# A minibinder against a DUF5615 domain from Chloroflexota

A tryptophan on a short helix marked the binding site of the target, a DUF5615 domain-containing protein from Chloroflexota. Around it lay leucines, a phenylalanine on a strand, and loops mixing polar and nonpolar side chains. All structures and outcomes here were predicted by computer, and none was tested experimentally.

Target sequence: MPHAEISPGLGVLLDQNVPLAVAAWLRRRQSKWNVFHILELGLDGCTDREAFDWAQANRCVIITFDNDFADRRSFASLENYGIILLRVRPTTSEEAQGALRRLFDQTEEKDLQCCLVIVARSRIRIRPRTVQEFGS

Starting binder, 89 residues: SEEEEKKKLKKEAKKVAKEIEKILKEIKKLIFSGFSKRALKMLYRIYKYFKRQYKLAVKSDSLEALQRLLIQLKRHLEYVKRKHREAQQ

Predicted complex (target, then binder):
């Protein structure tokens, strides 16, 4: 069909410490998304930089519990397709799904792209990507 | 007809599958030439992941699954090519 082109859905890479059940849950909830998990890719033991580089090249938003991804000196200031930092405790599948559900209820897919999104129990902060100029 | 449309979908699925196989062969060729042992191990694990996804997409008999996989593989091939160029410096 000339007008039936496949449009790519949002790419998502779940960090190693995000439970695998969250990936399954996301795939059911967002059937058009392309959901990857570090453990499924066989990348357990890769560095955060290697995961970041793959996510950027594959146009994936990263979902993580790791505050280091929000660090402006390392990842948040670099070109990326988005970082969703889950600040919930405990770091269980239920808590992660709850945080993501709240985020999705308050945002659209476009709001997640190329942004640092911080999701806590009571508050969601969305910050556009900040490119740090050379010459500190 | 419904039968004719089904035949067209199967023909398109075969075309997409052939492109996927071509890309997987190119990835395999690149990852075994000029990478460090550590980089090869990482890239081979990702290659195995995509090989598994291809087998599942074929078994599902889903043109959409194959088309989505093709898009993902084109992006990953570009990543492998970039890393390959960097490794040649």
């Amino acid at each position: 069909m000339p007008h039936a082109e496949i449009s790519p859905g949002l790419g998502v890479l779940l960090d190693q410490n995000v439970p695998l059940a969250v990936a399954a849950w996301l795939r059911r909830r967002q059937s058009k998304w392309n959901v990857f998990h570090i453990l499924e890719l066989g990348l357990d033991g890769c560095t955060d930089r290697e995961a970041f580089d793959w996510a950027q090249a594959n146009r994936c938003v990263i979902i993580t519990f790791d505050n280091d991804f929000a660090d402006r000196r390392s990842f948040a200031s670099l070109e990326n397709y988005g970082i969703i930092l889950l600040r919930v405790r405990p770091t269980t599948s239920e808590e992660a799904q709850g945080a993501l559900r709240r985020l999705f209820d308050q945002t659209e897919e476009k709001d997640l792209q190329c942004c640092l999104v911080i999701v806590a129990r009571s508050r969601i902060r969305i910050r556009p990507r900040t490119v740090q100029e050379f010459g500190s | 007809s419904e039968e004719e449309e089904k035949k067209k979908l199967k023909k398109e699925a075969k075309k997409v599958a052939k492109e996927i196989e071509k890309i997987l062969k190119e990835i395999k060729k690149l990852i075994f030439s000029g990478f460090s042992k550590r980089a090869l191990k990482m890239l081979y694990r990702i290659y195995k992941y995509f090989k598994r996804q291809y087998k599942l997409a074929v078994k599902s008999d889903s043109l959409e699954a194959l088309q989505r996989l093709l898009i993902q593989l084109k992006r990953h091939l570009e990543y492998v090519k970039r890393k390959h160029r960097e490794a040649q410096q």

The binder met the target with its second and third helices. A script chose the swaps, all in the binder, and each variant was built on and compared with the incumbent, the best design so far.

## Helix 2 and the far end of helix 3

The first variant was Tyr49→Asn + Arg82→Lys. Tyr49 had packed against target Phe36, Glu40 and Leu41, while Arg82 grazed target Asp53 and Ala57. The pair was predicted to be harmful. Asn49 kept target Leu41 and hydrogen-bonded to the Glu40 backbone but lost Phe36, and Lys82 had no lasting partner. A small amide probably could not cover the patch as the ring had.

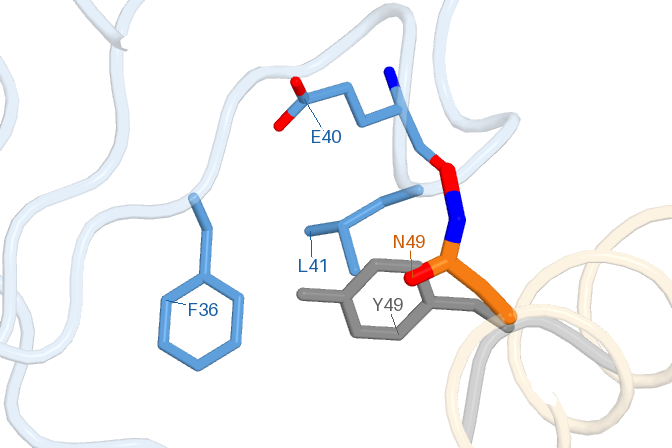
Tyr49→Asn beside target Phe36, Glu40 and Leu41, with the old side chain gray, the new one orange and target residues blue. Only one of the repeated predictions is pictured each time, with dashes for its possible hydrogen bonds; only those that persist from model to model count as bonds in the text.

Arg45→Lys + Tyr79→Leu replaced an arginine hydrogen-bonded to the backbone of target Gly42 and a tyrosine resting on target Trp54 and Ala57. Predicted binding was far weaker, and no reliable pose emerged. Losing the aromatic contact with the tryptophan was a plausible cause, though the swaps were not separated.

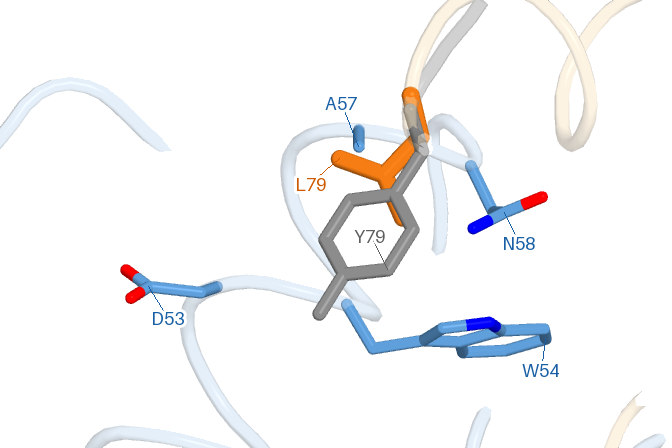
Tyr79→Leu near target Asp53, Trp54, Ala57 and Asn58, with the variant laid onto the incumbent's pose.

In Lys41→Arg + Ile46→Pro, the lysine had no steady contact and the isoleucine lay against target Leu43. This was computed to be favorable, and the variant became the incumbent. Pro46 still met target Leu43, and Arg41 brushed target Leu43, Asp44 and Gly45, although hydrogen bonds to target Asn34 and Trp54 disappeared. Proline often bends a helix and may have adjusted the fit, but the contacts did not explain the gain.

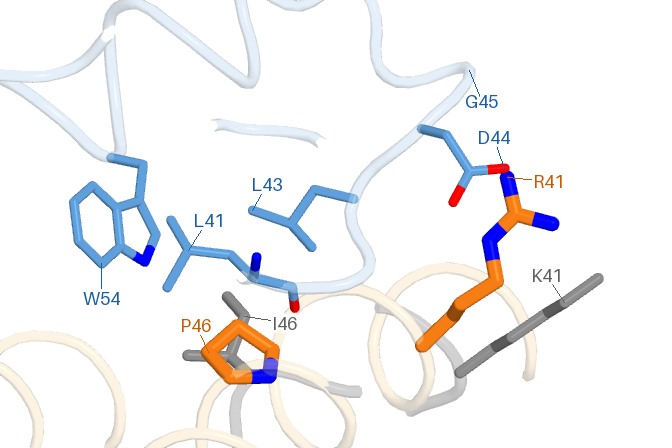
Ile46→Pro + Lys41→Arg with target Leu41, Leu43, Asp44, Gly45 and Trp54.

Lys74→Phe + Arg82→Val changed helix 3 residues that only skimmed target Met1 and Ala57, respectively. The swaps were computed to be unfavorable. Phe74 settled on target Pro2, while Val82 lost touch. Packing on a probably mobile chain end may have been worth little.

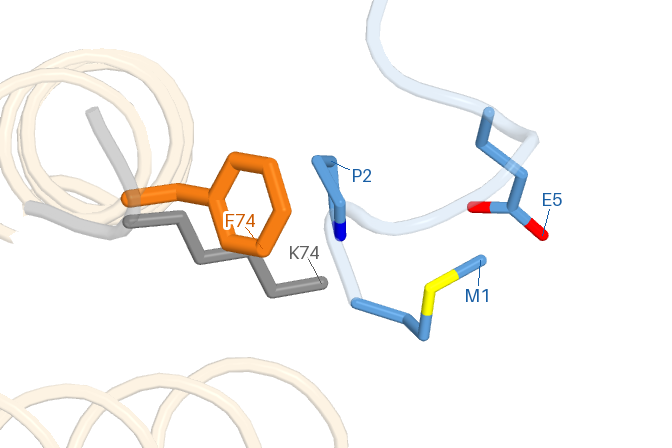
Lys74→Phe with target Met1, Pro2 and Glu5.

## The target's strand and the loops around it

Tyr49→Leu + Arg68→His removed the ring from the target's Phe36 patch, along with an arginine that packed on target Lys32 and hydrogen-bonded to Asn34 and the Ser31 and Trp33 backbone. The combination was predicted to be very harmful. The binder could not be placed with confidence, perhaps because both helices had lost a foothold.

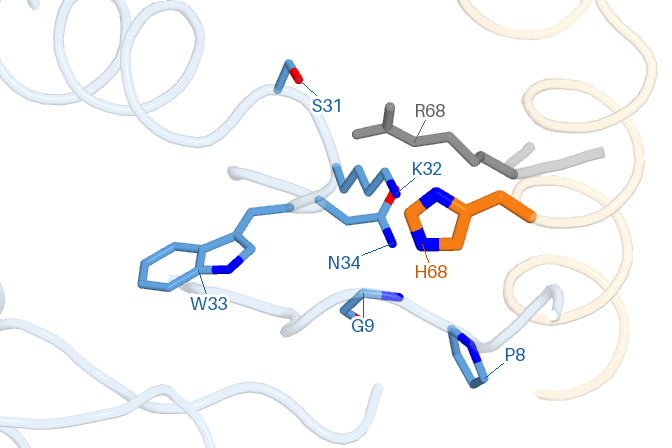
Arg68→His with target Pro8, Gly9, Ser31, Lys32, Trp33 and Asn34.

Pro46→Phe + Arg75→Asp altered the proline on target Leu43 and an arginine pressed against the like-charged target Arg59. Predicted binding became much weaker, again without a dependable pose. Charge alone would have favored aspartate, so its short reach, or crowding by Phe46, may have mattered more.

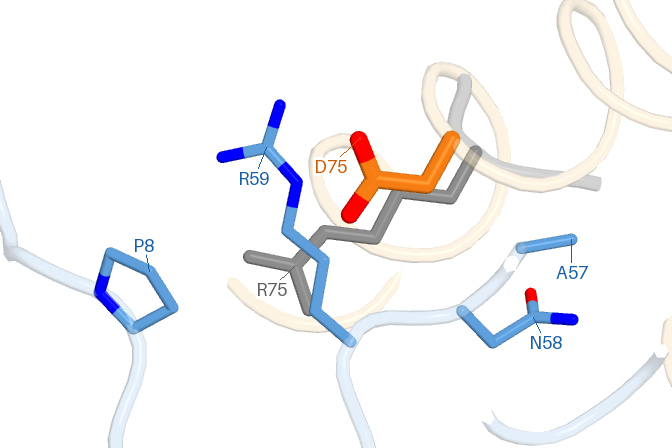
Arg75→Asp with target Pro8, Ala57, Asn58 and Arg59.

Next came Pro46→Gln + Arg82→Gln, at the contact with target Leu43 and the light touch on target Ala57. The result was computed to be strongly unfavorable. Gln46 stayed on target Leu43, Gln82 found no partner, and binder Met42 left target Glu50. New polar links, including a salt bridge from binder Arg45 to target Asp44, apparently did not make up for the altered packing.

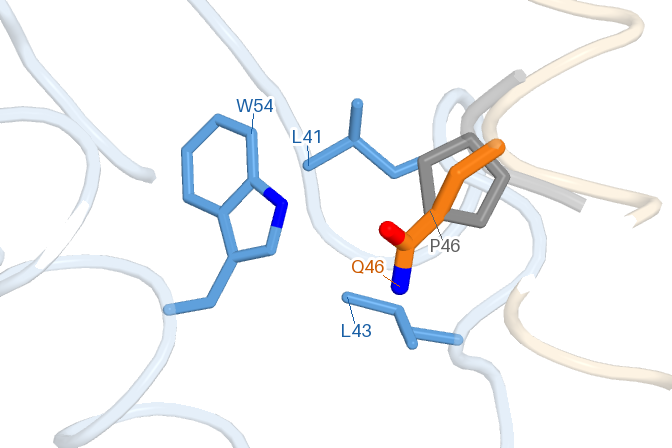
Pro46→Gln with target Leu41, Leu43 and Trp54.

Met42→Phe + Pro46→Gln paired the same glutamine with a swap of the methionine lying on target Leu43 and Glu50. Predicted binding was weaker. Phe42 kept those contacts and added target Cys46, and Gln46 hydrogen-bonded to target Trp54. The loss was smaller than in the previous variant, so Phe42 may have helped, keeping Arg82 may have mattered, or both.

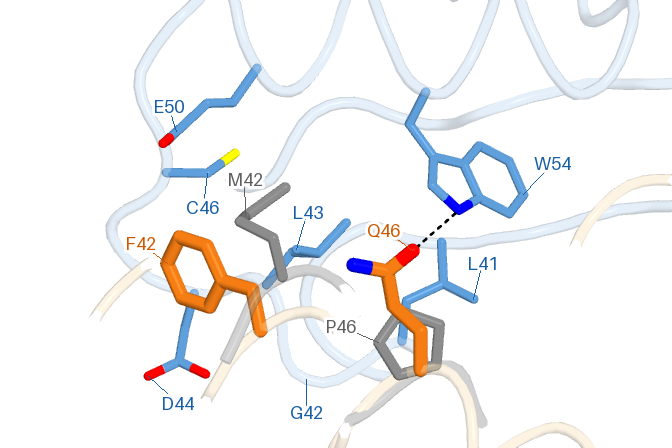
Met42→Phe + Pro46→Gln with target Leu41, Leu43, Cys46, Glu50 and Trp54.

Glu64→Lys + Ile71→Val involved a glutamate just reaching target Lys32 and an isoleucine seated on target Pro8. These swaps were predicted to be severely harmful. Val71 met both Ile6 and Pro8 of the target, whereas Lys64 held no contact. A positive charge near the target's lysine was the likelier culprit.

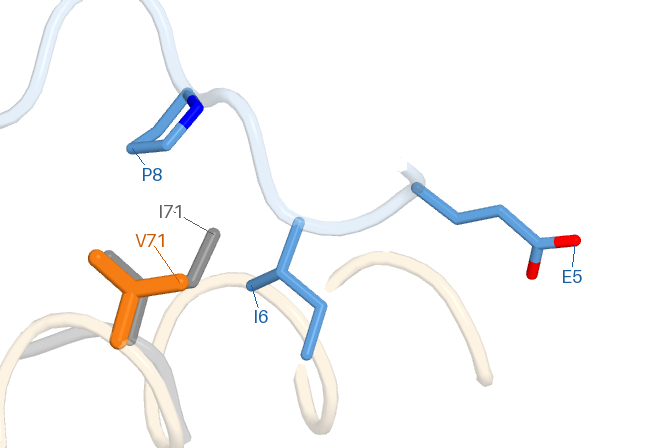
Ile71→Val with target Glu5, Ile6 and Pro8.

## The target's Gly42 and Arg59 loops

Glu12→Asp + Arg45→Tyr combined a helix 1 position lacking steady contacts with the arginine bound to target Gly42. The computed effect was highly unfavorable. The binder moved to a different pose, with Tyr45 on target Pro19 and Asp12 still unengaged. A bulky ring may have fitted poorly against the Gly42 loop.

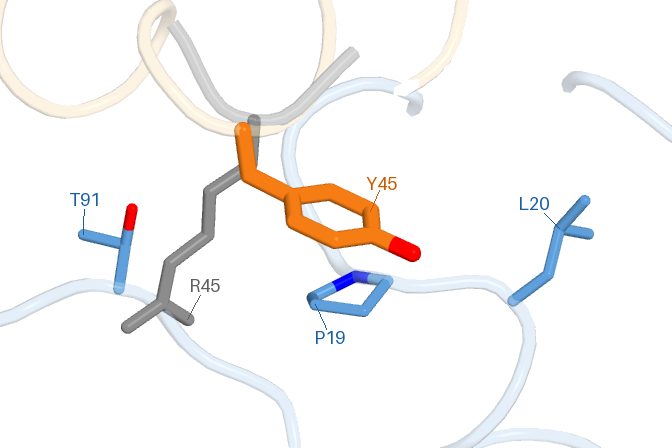
Arg45→Tyr near target Pro19, Leu20 and Thr91, with the incumbent laid onto the variant's pose.

Before Gln67→Ala + Arg75→Glu, the glutamine had grazed target Ala4 and Ile6, and the arginine had leaned on target Arg59. Predicted binding was far weaker. The pose changed, leaving Ala67 without a partner and Glu75 against target Thr92 and Ser93. As with aspartate, an acid at 75 did not hold the binder beside the target's arginine.

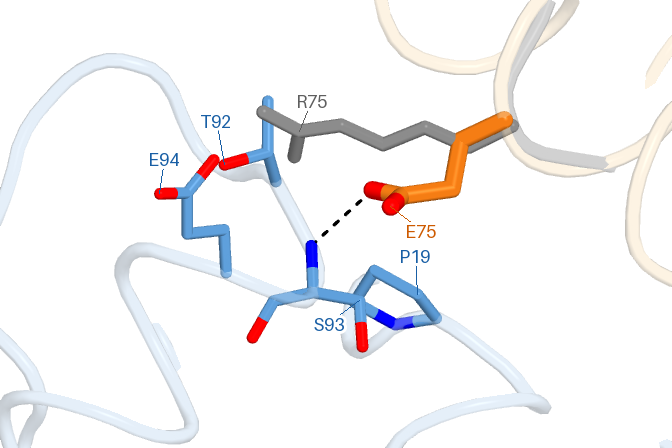
Arg75→Glu near target Pro19, Thr92, Ser93 and Glu94, with the incumbent laid onto the variant's pose.

Tyr49→Leu + Arg68→Glu revisited the tyrosine on target Phe36 and the arginine bonded around target Asn34. This pairing was predicted to be very harmful, and it gave no trustworthy pose. Every replacement of Tyr49 had now accompanied a loss, which suggested that the ring mattered, although it was never swapped alone.

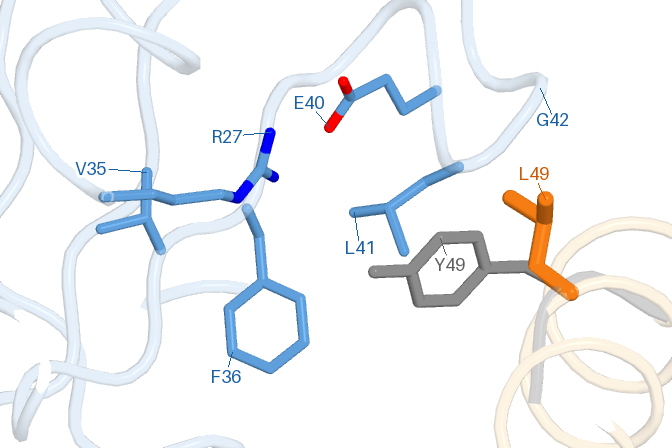
Tyr49→Leu near target Phe36, Glu40 and Leu41, with the variant laid onto the incumbent's pose.

## Helix 3 and the target's N-terminal loop

Gln67→Asp + Arg75→Gln again changed the residues facing target Ile6 and Arg59. The variant was computed to be unfavorable. Asp67 packed on target His3 and Ile6, but Gln75 merely brushed target Ala57, Asn58 and Arg59. Relieving the charge repulsion seemed insufficient when packing was lost with it.

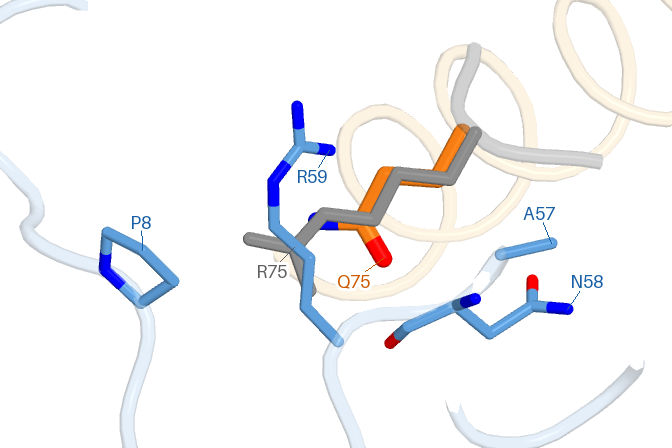
Arg75→Gln with target Pro8, Ala57, Asn58 and Arg59.

With Pro46→Ala + Gln67→Val, the residues replaced were those on target Leu43 and near target Ala4 and Ile6. Much weaker binding was predicted. Val67 met target His3 and Ile6, while Ala46 shifted to target Leu41 and made a backbone hydrogen bond there. Binder Met42, Arg45 and Arg68 each lost a contact, suggesting that the binder had settled differently.

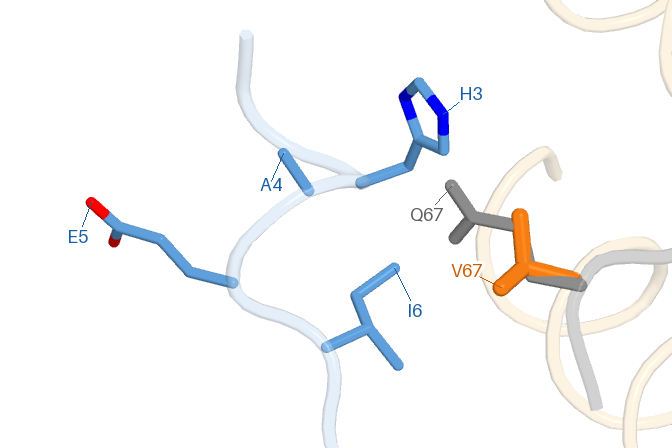
Gln67→Val with target His3, Ala4, Glu5 and Ile6.

Gln72→Leu + Arg75→Trp exchanged a glutamine packed on target Asn34 and Phe36, and the arginine beside target Arg59. The swaps were predicted to be helpful and were carried into a new incumbent. Leu72 kept the glutamine's partners, and Trp75 spanned target Pro8 and Arg59. Binder His76 now packed on target Trp54 and hydrogen-bonded to Asn58, and binder Arg45 formed a salt bridge with target Asp44. The indole probably added packing without repulsion, though the greasier Leu72 may have shared the credit.

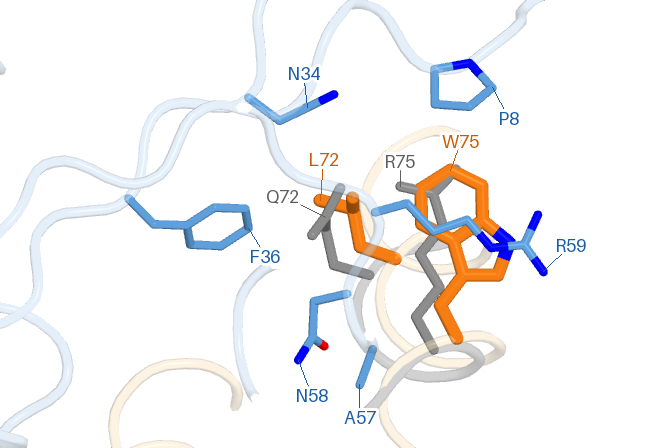
Arg75→Trp + Gln72→Leu with target Pro8, Asn34, Phe36, Asn58 and Arg59.

Ile71→Asn + His76→Asn addressed the isoleucine on target Pro8 and the histidine engaging target Trp54 and Asn58. The pair was predicted to be harmless but no improvement, so the incumbent stayed. Asn71 lost contact, Asn76 kept the hydrogen bond to target Asn58, and binder Trp75 traded target Pro8 for Asn58. That shift may have offset the lost packing.

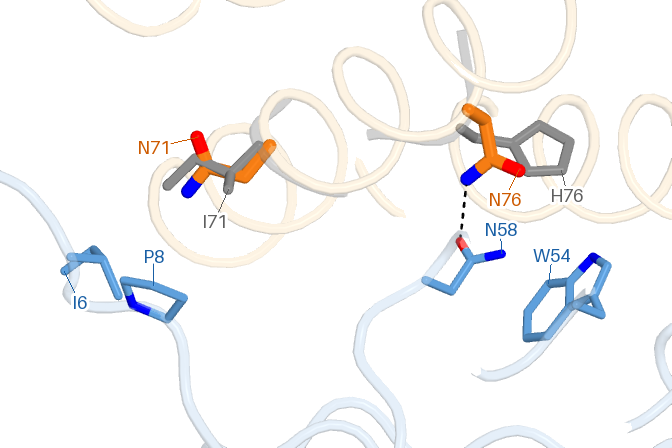
His76→Asn + Ile71→Asn with target Ile6, Pro8, Trp54 and Asn58.

## Charged residues along the rim

In Glu64→Asp + Lys83→Glu, the glutamate had been resting on target Ile6, and the lysine had formed a salt bridge with target Asp53. Predicted binding was weaker. Neither new residue held a contact, and binder His76 slipped off target Trp54. Reversing the charge opposite the target's aspartate was a likely cost, as was the shorter reach of Asp64.

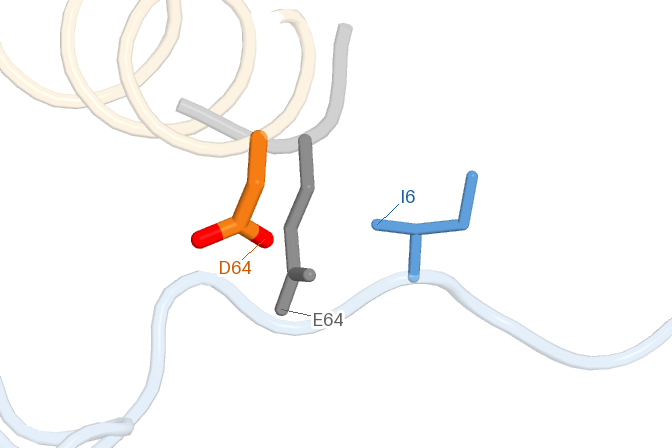
Glu64→Asp with target Ile6.

Arg45→Lys + Pro46→Thr changed the arginine tied to target Gly42 and Asp44, and the proline on target Leu43. Predicted binding was essentially unchanged, and neither swap was kept. Lys45 only packed on target Gly42, while Thr46 hydrogen-bonded to the target Leu41 backbone. Arginine's polar links therefore looked replaceable, which cast more suspicion on Tyr79→Leu in the earlier Lys45 variant.

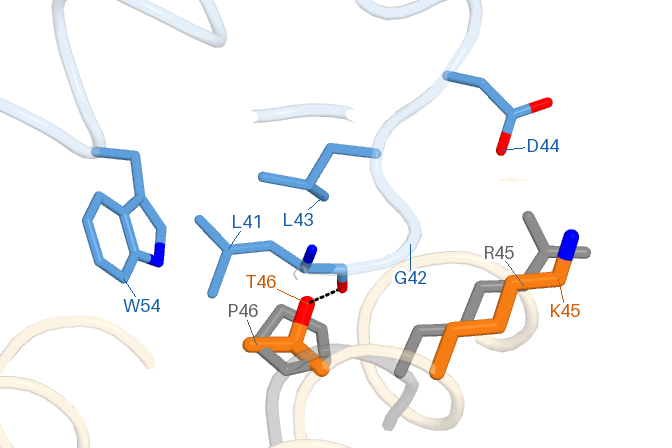
Arg45→Lys + Pro46→Thr with target Leu41, Gly42, Leu43, Asp44 and Trp54.

Arg45→Gly + Arg68→Asn took away both the arginine at target Gly42 and Asp44 and the one at target Lys32, Trp33 and Asn34. The change was computed to be favorable, and the variant became the incumbent. Gly45 barely met target Leu41, but binder Pro46 gained packing there. Asn68 lay on target Pro8 and hydrogen-bonded to Asn34 and the Gly9 backbone. Shorter residues may have let the helices sit closer, though neither swap was isolated.

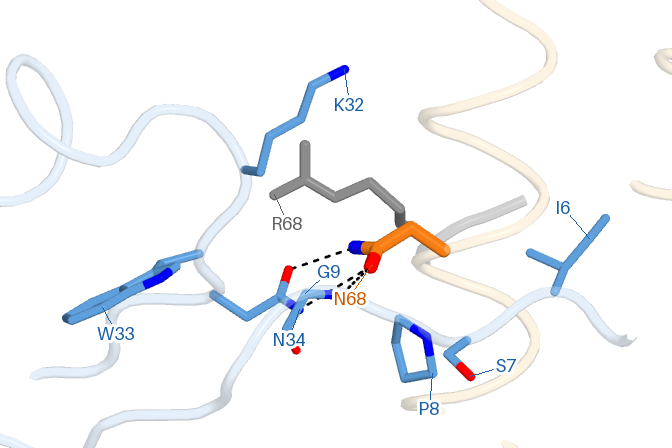
Arg68→Asn with target Pro8, Gly9, Lys32, Trp33 and Asn34.

## What the target wanted from a binder

That last incumbent was the best design overall, carrying Lys41→Arg + Arg45→Gly + Ile46→Pro + Arg68→Asn + Gln72→Leu + Arg75→Trp. Its predicted binding was far stronger than that of the starting binder, and its interface was modelled with confidence.

Final sequence: SEEEEKKKLKKEAKKVAKEIEKILKEIKKLIFSGFSKRALRMLYGPYKYFKRQYKLAVKSDSLEALQNLLILLKWHLEYVKRKHREAQQ

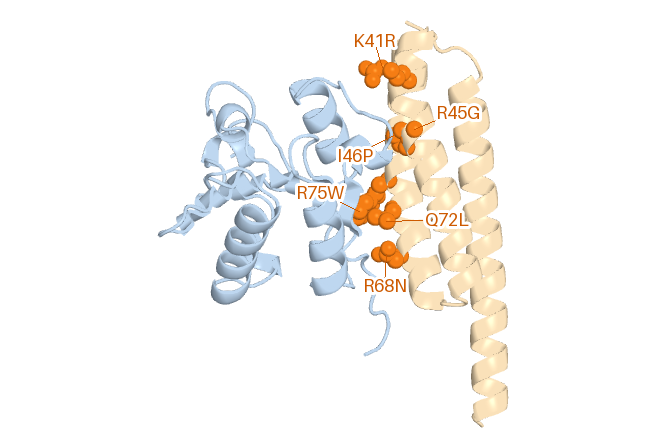
The final complex, with the target pale blue, the binder pale orange and side chains that differ from the start as orange spheres.

Because swaps came in pairs, preferences at single positions remained inferences. On binder helix 2, the predictions favored Tyr49 over target Phe36, Glu40 and Leu41, with Phe50 alongside. They also favored compact residues at the target's Leu41 and Leu43: Gly45 and Pro46, with threonine tolerated at 46. Met42 covered target Leu43, Cys46 and Glu50, and Arg41 hydrogen-bonded to the target Asp44 backbone.

On helix 3, they favored a large neutral ring at 75 between target Pro8 and Arg59, Tyr79 on target Trp54, and leucine at 72 against target Asn34. Modest hydrogen-bonding side chains suited 68, facing target Gly9 and Asn34, and 76, facing target Asn58. At the rim they favored complementary charges, with Glu64 opposite target Lys32, and Arg82 and Lys83 opposite target Asp53.

The predictions argued against removing the rings at 49 and 79, placing acids at 75, putting bulky aromatics at 45 or 46, and reversing the rim charges. Extra hydrogen bonds alone were a poor guide, since several variants gained them while predicted binding weakened.